Target, a YlxR domain-containing protein from Arthrobacter: MAAPTSAPLRTCVGCRRRETQDQLIRLATVTSDAGENLVVVDARRRVGGRGAWLHPTTECLALAQRKRAFARAFRSAVVSDGLEEKLAPHSVPTGAETPQGTTVLSESGSEI

Starting minibinder: PTIKEIFEEFLEDNKQYVEYYAANFKSMSKFEFREFENFLTIYFDIYVLVKYPEFEKELDKFIDKMDKFFNKNREKLRKLDSAYTVIRLVLKLA

Predicted structure:
Amino acid sequence: MAAPTSAPLRTCVGCRRRETQDQLIRLATVTSDAGENLVVVDARRRVGGRGAWLHPTTECLALAQRKRAFARAFRSAVVSDGLEEKLAPHSVPTGAETPQGTTVLSESGSEI
Amino acid sequence: PTIKEIFEEFLEDNKQYVEYYAANFKSMSKFEFREFENFLTIYFDIYVLVKYPEFEKELDKFIDKMDKFFNKNREKLRKLDSAYTVIRLVLKLA
Repeated sequence: MAAPTSAPLRTCVGCRRRETQDQLIRLATVTSDAGENLVVVDARRRVGGRGAWLHPTTECLALAQRKRAFARAFRSAVVSDGLEEKLAPHSVPTGAETPQGTTVLSESGSEI
Repeated sequence: PTIKEIFEEFLEDNKQYVEYYAANFKSMSKFEFREFENFLTIYFDIYVLVKYPEFEKELDKFIDKMDKFFNKNREKLRKLDSAYTVIRLVLKLA
């Protein structure tokens, strides 16, 4: 059976909103050579232990860092430096032939 | 309210997810069981911090108990017949 599309909502640790799992990335920790717990993206779901979920946006990352949400979710002191670079691959789909041009779009009634 | 009552409230507010985990319990991978564990721990932690921030100390104690319980018993818990049995055991920690 493929993963169900109705899997439980996850809570983004940054903005604390509930989302379907496919809108979030899973974060986990690994221990560095210096003994620090580093927060990493667990895209393949192979890092064991506690997981936290985050919108892959700089806004939610900054919120999580300001609120110290990673330390609380992982129940330890953690280092989340460098995660911003790792968010970029999750925001850009493959097939990057995008024509240059003016795009005119109207928002519905919601802003980010 | 007590932390136990708040946990029961959390489960009721997320009843559809409890039912999801119950329906899929016997087919869960190790990863999916850890996500069920995370639902009971991390998501509950966030729930309390948003709705009942004054309970942070009680919450910390309860989550510590859950972490120890799962770390010691995870493989046995995965072999139980029901997610409801796991939840009932977790409620006893509260």

All structures and binding outcomes here are a computer model's predictions, not measurements.

The I42D mutant seems, by prediction, to bind the target about as strongly as the starting design. The swap puts a carboxylate in place of a branched hydrocarbon on binder helix 2. Neither sequence docks reliably, so contacts offer no explanation, and the starting design remains the parent.

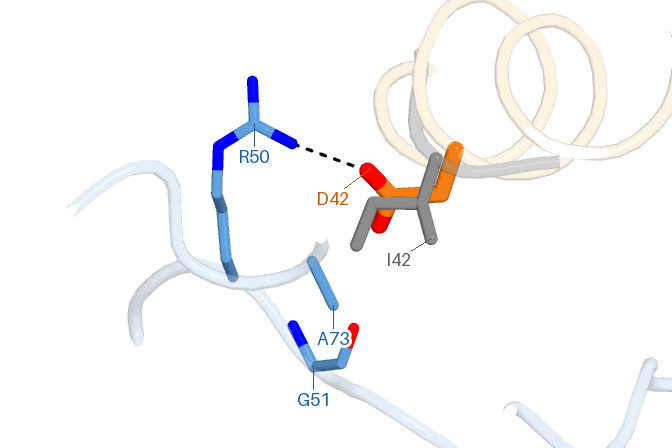
I42D with target Arg50, Gly51 and Ala73, showing the old side chain in gray, the new one in orange and target residues in blue. Only one of the repeated predictions is pictured each time, with dashes for its possible hydrogen bonds; the text goes by what most predictions agree on, which may be fewer bonds.

Predicted affinity for the I63M mutant goes down. Methionine is longer and more flexible than the isoleucine it replaces on binder helix 3, but without a trustworthy complex for either version, the cause is unclear. The swap is dropped.

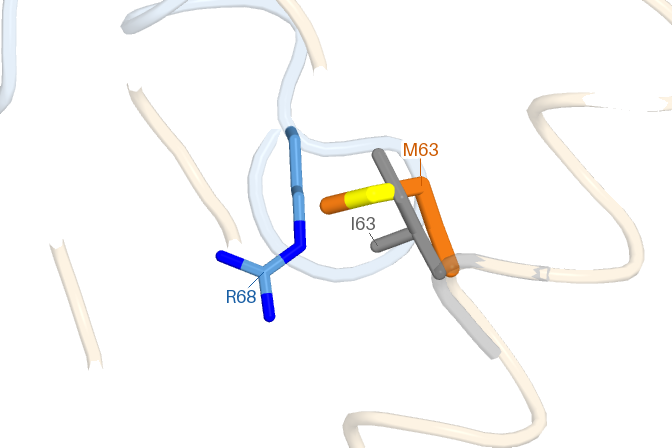
I63M with target Arg68, the old binder laid onto the new pose.

The modelled effect of F31E+I46D on binding is a reduction. Two hydrophobic side chains on binder helix 2 become acids. Again, neither parent nor mutant has a dependable placement from which to read contacts, and the parent stays.

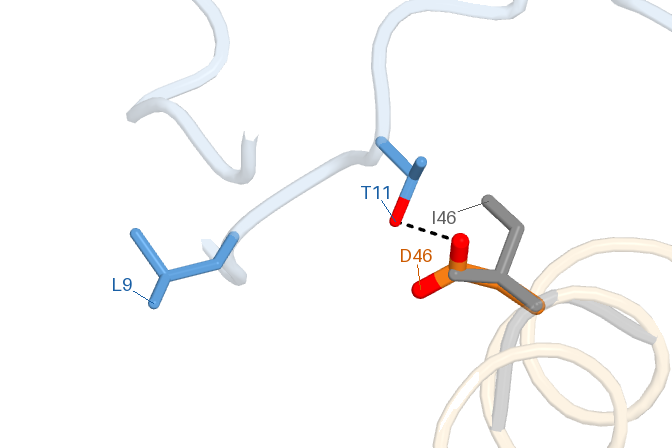
I46D with target Leu9 and Thr11, the old binder laid onto the new pose.

In the E19H+I42V+L49M mutant, the predicted interaction with the target is strengthened, and the binder now settles into a defined site. On its helix 2, Val42 rests against target Ala73 and Met49 against target Arg72, while His19 on helix 1 makes no lasting contact. The smaller valine and the flexible methionine may fit that target helix better, though no swap is tested alone. This mutant becomes the parent.

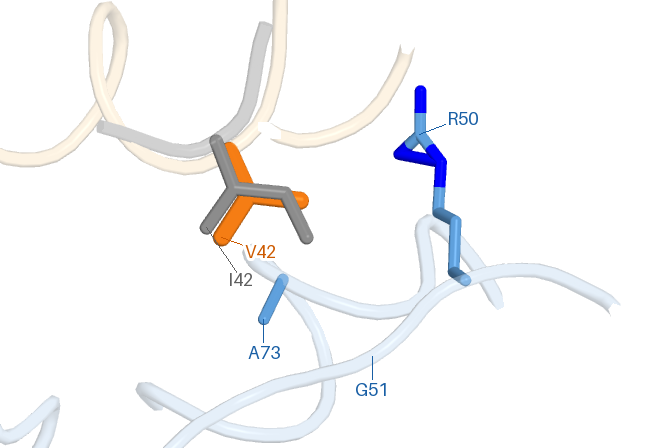
I42V with target Arg50, Gly51 and Ala73.

For Y43W, the computed verdict is much worse binding. Tyr43 on binder helix 2 only grazes target Leu9, Arg10, Thr11 and Trp53, and with tryptophan there the binder loses its defined placement. The larger ring probably lacks room beside these target strands. The parent is kept.

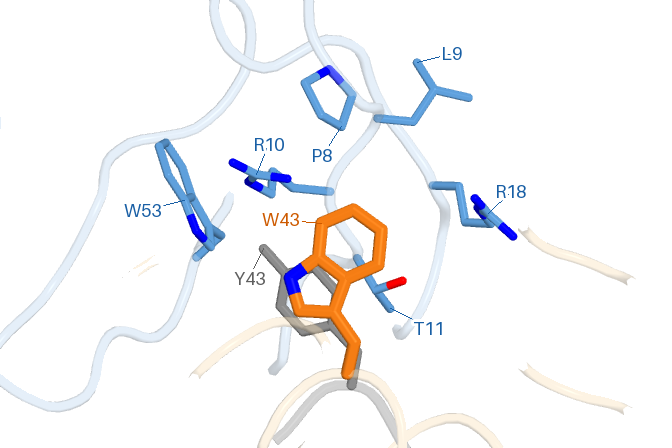
Y43W with target Leu9, Arg10, Thr11 and Trp53.

The Q16F+V42L+I46T mutant appears in the model to bind far less strongly than the parent, and is set aside. In the parent, Gln16 has no stable partner, Val42 meets target Ala73, and Ile46 lies against target Val13 and Arg16. The mutant fails to dock convincingly. Leucine may crowd a tight spot, or the small, polar threonine may cover target Val13 poorly.

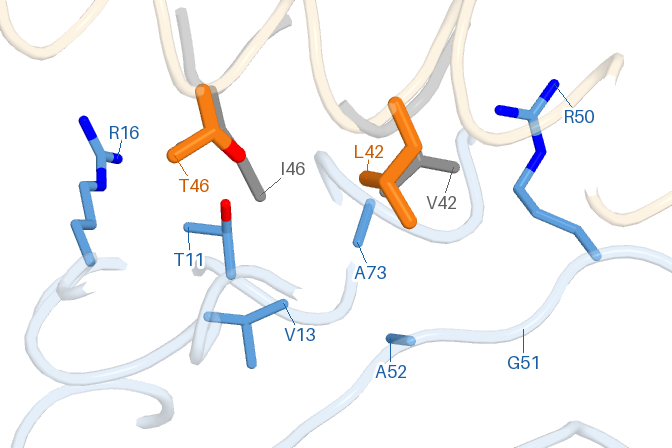
V42L+I46T with target Val13, Arg16, Arg50 and Ala73.

Expected affinity for T41S+Y43I stays about the same, so the parent is unchanged. Binder Ser41 brushes target Arg50 just as the threonine does, and Ile43 retains only a light touch on target Thr11. The tyrosine ring evidently contributes little in this setting.

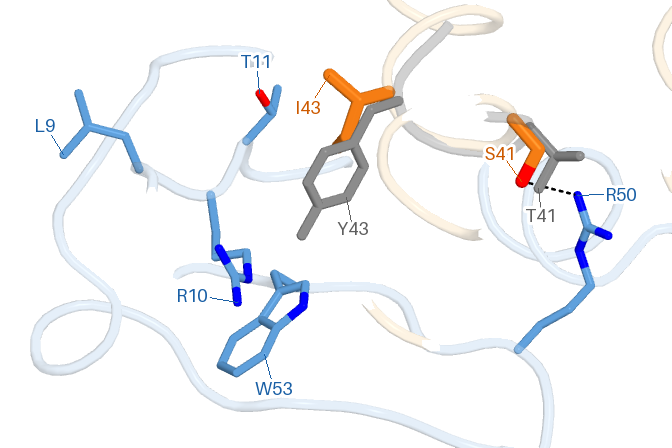
T41S+Y43I with target Leu9, Arg10, Thr11, Arg50 and Trp53.

The effect of N14L+F31L+M49Q on predicted binding is a large reduction. The parent's Asn14 hydrogen-bonds to target Arg18, its Phe31 leans on target Arg26 and Arg45, and its Met49 lies along target Arg72. Leucine side chains offer neither a hydrogen-bond acceptor nor an aromatic face for an arginine, and glutamine is more polar than methionine. Any of these could explain why the mutant has no settled position, and none is kept.

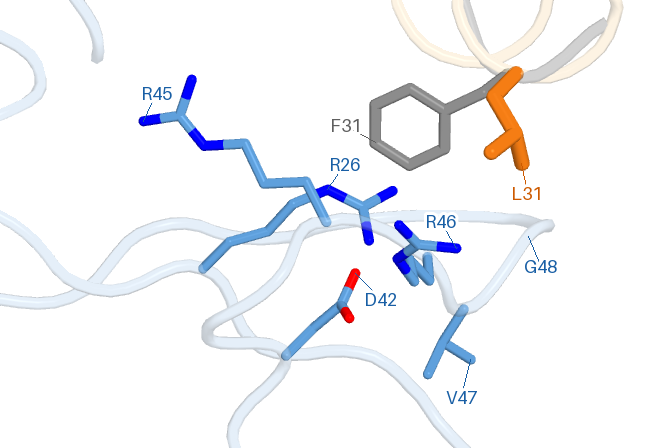
F31L with target Arg26, Arg45 and Arg46, the mutant laid onto the parent's pose.

In F31E+E35D+D60S, the modelled interaction is greatly weakened and the docking becomes uncertain. Besides removing the Phe31 ring, the swaps shorten binder Glu35, which forms a salt bridge with target Arg26, and neutralize Asp60 on helix 3, which bridges to target Arg72 and Arg75. A new acid at position 31 apparently cannot offset these changes. The parent stands.

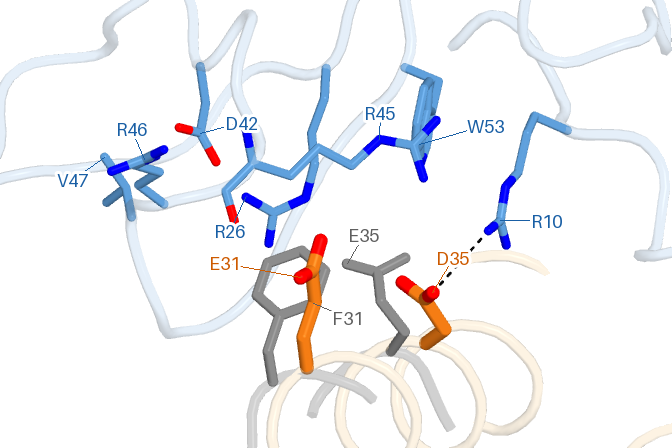
F31E+E35D with target Arg10, Arg26, Arg45 and Arg46.

The prediction for M49Y+E56K is worse binding, and both swaps are discarded. In the parent, both positions engage target Arg72, Met49 by packing and Glu56 on helix 3 by a salt bridge. Lysine would bring a like charge near that arginine, and tyrosine may fit less easily than methionine, but the mutant gives no reliable complex to check.

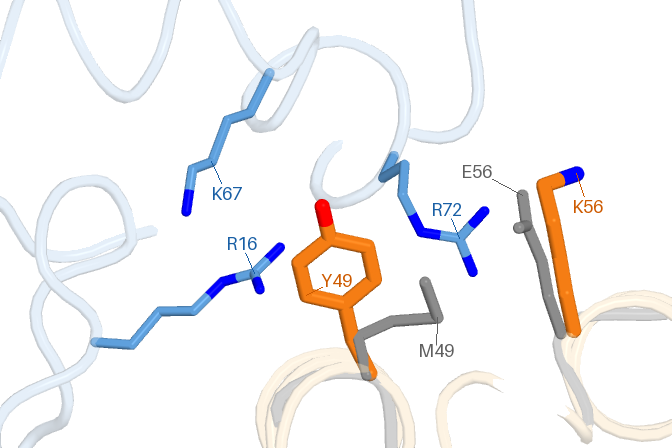
M49Y+E56K with target Arg16, Lys67 and Arg72, the mutant laid onto the parent's pose.

The D60S mutant is expected to bind less strongly than the parent. Binder Asp60 makes salt bridges to target Arg72 and Arg75, plus a backbone hydrogen bond with the latter, whereas the serine version has no clear binding mode. The charge likely matters, and Asp60 stays. The loss is smaller than with F31E+E35D+D60S, suggesting that the helix 2 swaps there add a cost of their own.

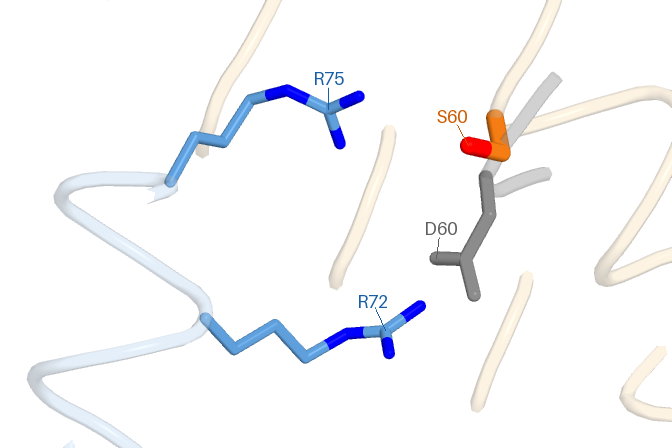
D60S with target Arg72 and Arg75.

Computed affinity for N38S+D67S falls steeply, leaving the parent in place. Binder Asn38 on helix 2 sits against target Arg50, and Asp67 on helix 3 pairs with the charges of target Arg50 and Arg75. The mutant cannot be placed with confidence. Short, neutral serines probably hold these loop arginines poorly, though each swap's share is unknown.

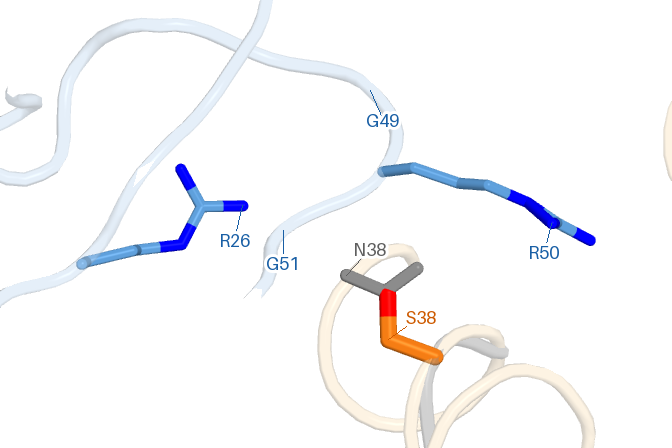
N38S with target Arg26, Gly49, Arg50 and Gly51, the mutant laid onto the parent's pose.

The predicted effect of D45N+D67G is a large drop in binding, with no dependable docking. Asparagine keeps the shape of binder Asp45 but lacks the charge for its salt bridge to target Arg72. Glycine removes the Asp67 bridges to target Arg50 and Arg75 and may also loosen helix 3. Neither swap is carried forward.

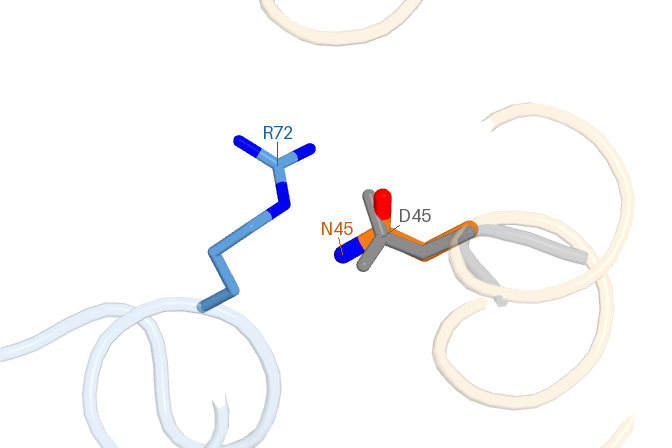
D45N with target Arg72, the mutant laid onto the parent's pose.

In Y17T+N38D, the computed interaction is greatly strengthened, and this mutant becomes the parent. Thr17 on binder helix 1 contacts target Pro8, as the tyrosine does. Asp38 stays against target Arg50 and adds a hydrogen bond to the backbone of target Gly51, while binder Glu35 loses its salt bridge to target Arg26. An acid plausibly suits this loop's positive charge and backbone amides, but the gain belongs to the two swaps together.

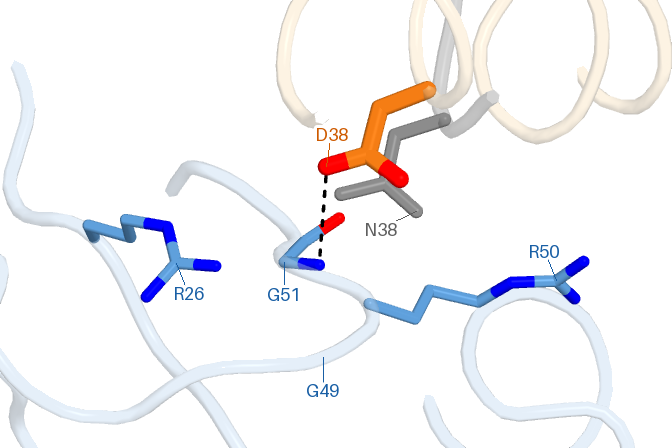
N38D with target Arg26, Gly49, Arg50 and Gly51.

For N14D+E35W+V42Y, the modelled verdict is much worse binding. The parent's Asn14 hydrogen-bonds to target Arg18, its Glu35 now pairs with target Arg10, and its Val42 nestles against target Arg50 and Ala73. The mutant finds no firm position and is dropped. Bulky rings on helix 2 may hold it off the target, and tryptophan also removes a charge. The part played by N14D cannot be separated.

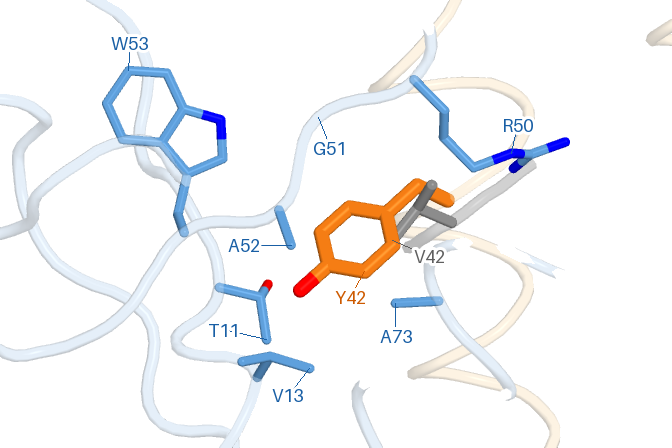
V42Y with target Arg50, Gly51, Ala52 and Ala73.

Predicted affinity for Y43D rises sharply, and the swap is kept. The parent's Tyr43 rests on target Arg10 and Thr11. Asp43 preserves that contact, adds a salt bridge to Arg10, and hydrogen-bonds to both the backbone and side chain of Thr11. This target strand seems to reward a compact, charged acceptor, which neither isoleucine nor tryptophan supplies. Elsewhere, binder Thr17 gains a hydrogen bond to the backbone of target Leu9, Tyr21 gains one to target Arg10, and Phe31 reaches target Arg46. Binder Tyr20 leaves target Ser6 and Ala7, and Glu35 gives up its bridge to target Arg10.

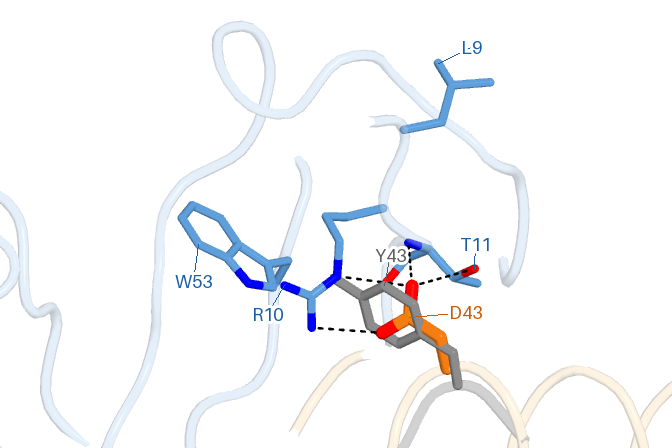
Y43D with target Leu9, Arg10, Thr11 and Trp53.

The best design of the series carries Y17T+E19H+N38D+I42V+Y43D+L49M and is predicted to bind far better than the start: PTIKEIFEEFLEDNKQTVHYYAANFKSMSKFEFREFEDFLTVDFDIYVMVKYPEFEKELDKFIDKMDKFFNKNREKLRKLDSAYTVIRLVLKLA

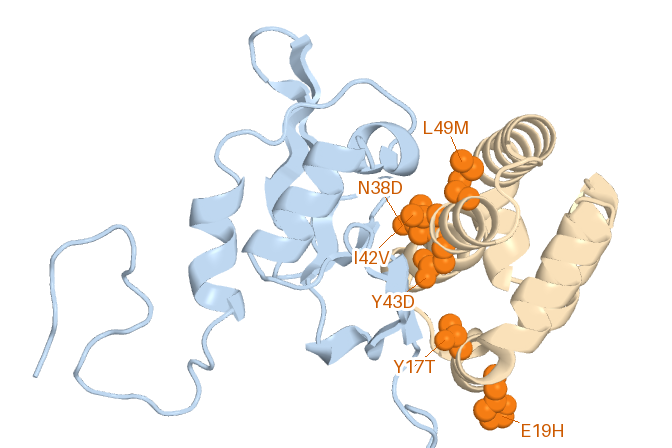
The final complex, with the target in pale blue, the binder in pale orange and side chains that differ from the start as orange spheres.

Against this arginine-rich surface, the predictions favor well-placed acids. On binder helix 2, aspartate suits position 43, facing target Arg10 and Thr11, and probably position 38, facing target Arg50 and Gly51. Both meet an arginine and the neighboring backbone at once. Binder Asp45, Glu56 and Asp60 surround target Arg72, while Asp64 and Asp67 hold target Arg75, with Asp67 also reaching target Arg50. Among these acids, single swaps support Asp43 and Asp60; the others rest on combined swaps or contacts alone.

Between the charges, the predictions favor close packing: an aromatic ring at binder position 31, a small valine at 42, a hydrophobic isoleucine at 46 and a flexible methionine at 49. On helix 1, Asn14, Thr17 and Tyr21 supply hydrogen bonds to target Arg18, Leu9 and Arg10, respectively. The changes to avoid are tryptophan at 43, neutralizing or reversing the acids around target Arg72 and Arg75, and probably larger side chains at 42. Negative charge alone does not appear to be enough, since both mutants that put an acid in place of Phe31 are predicted to bind worse.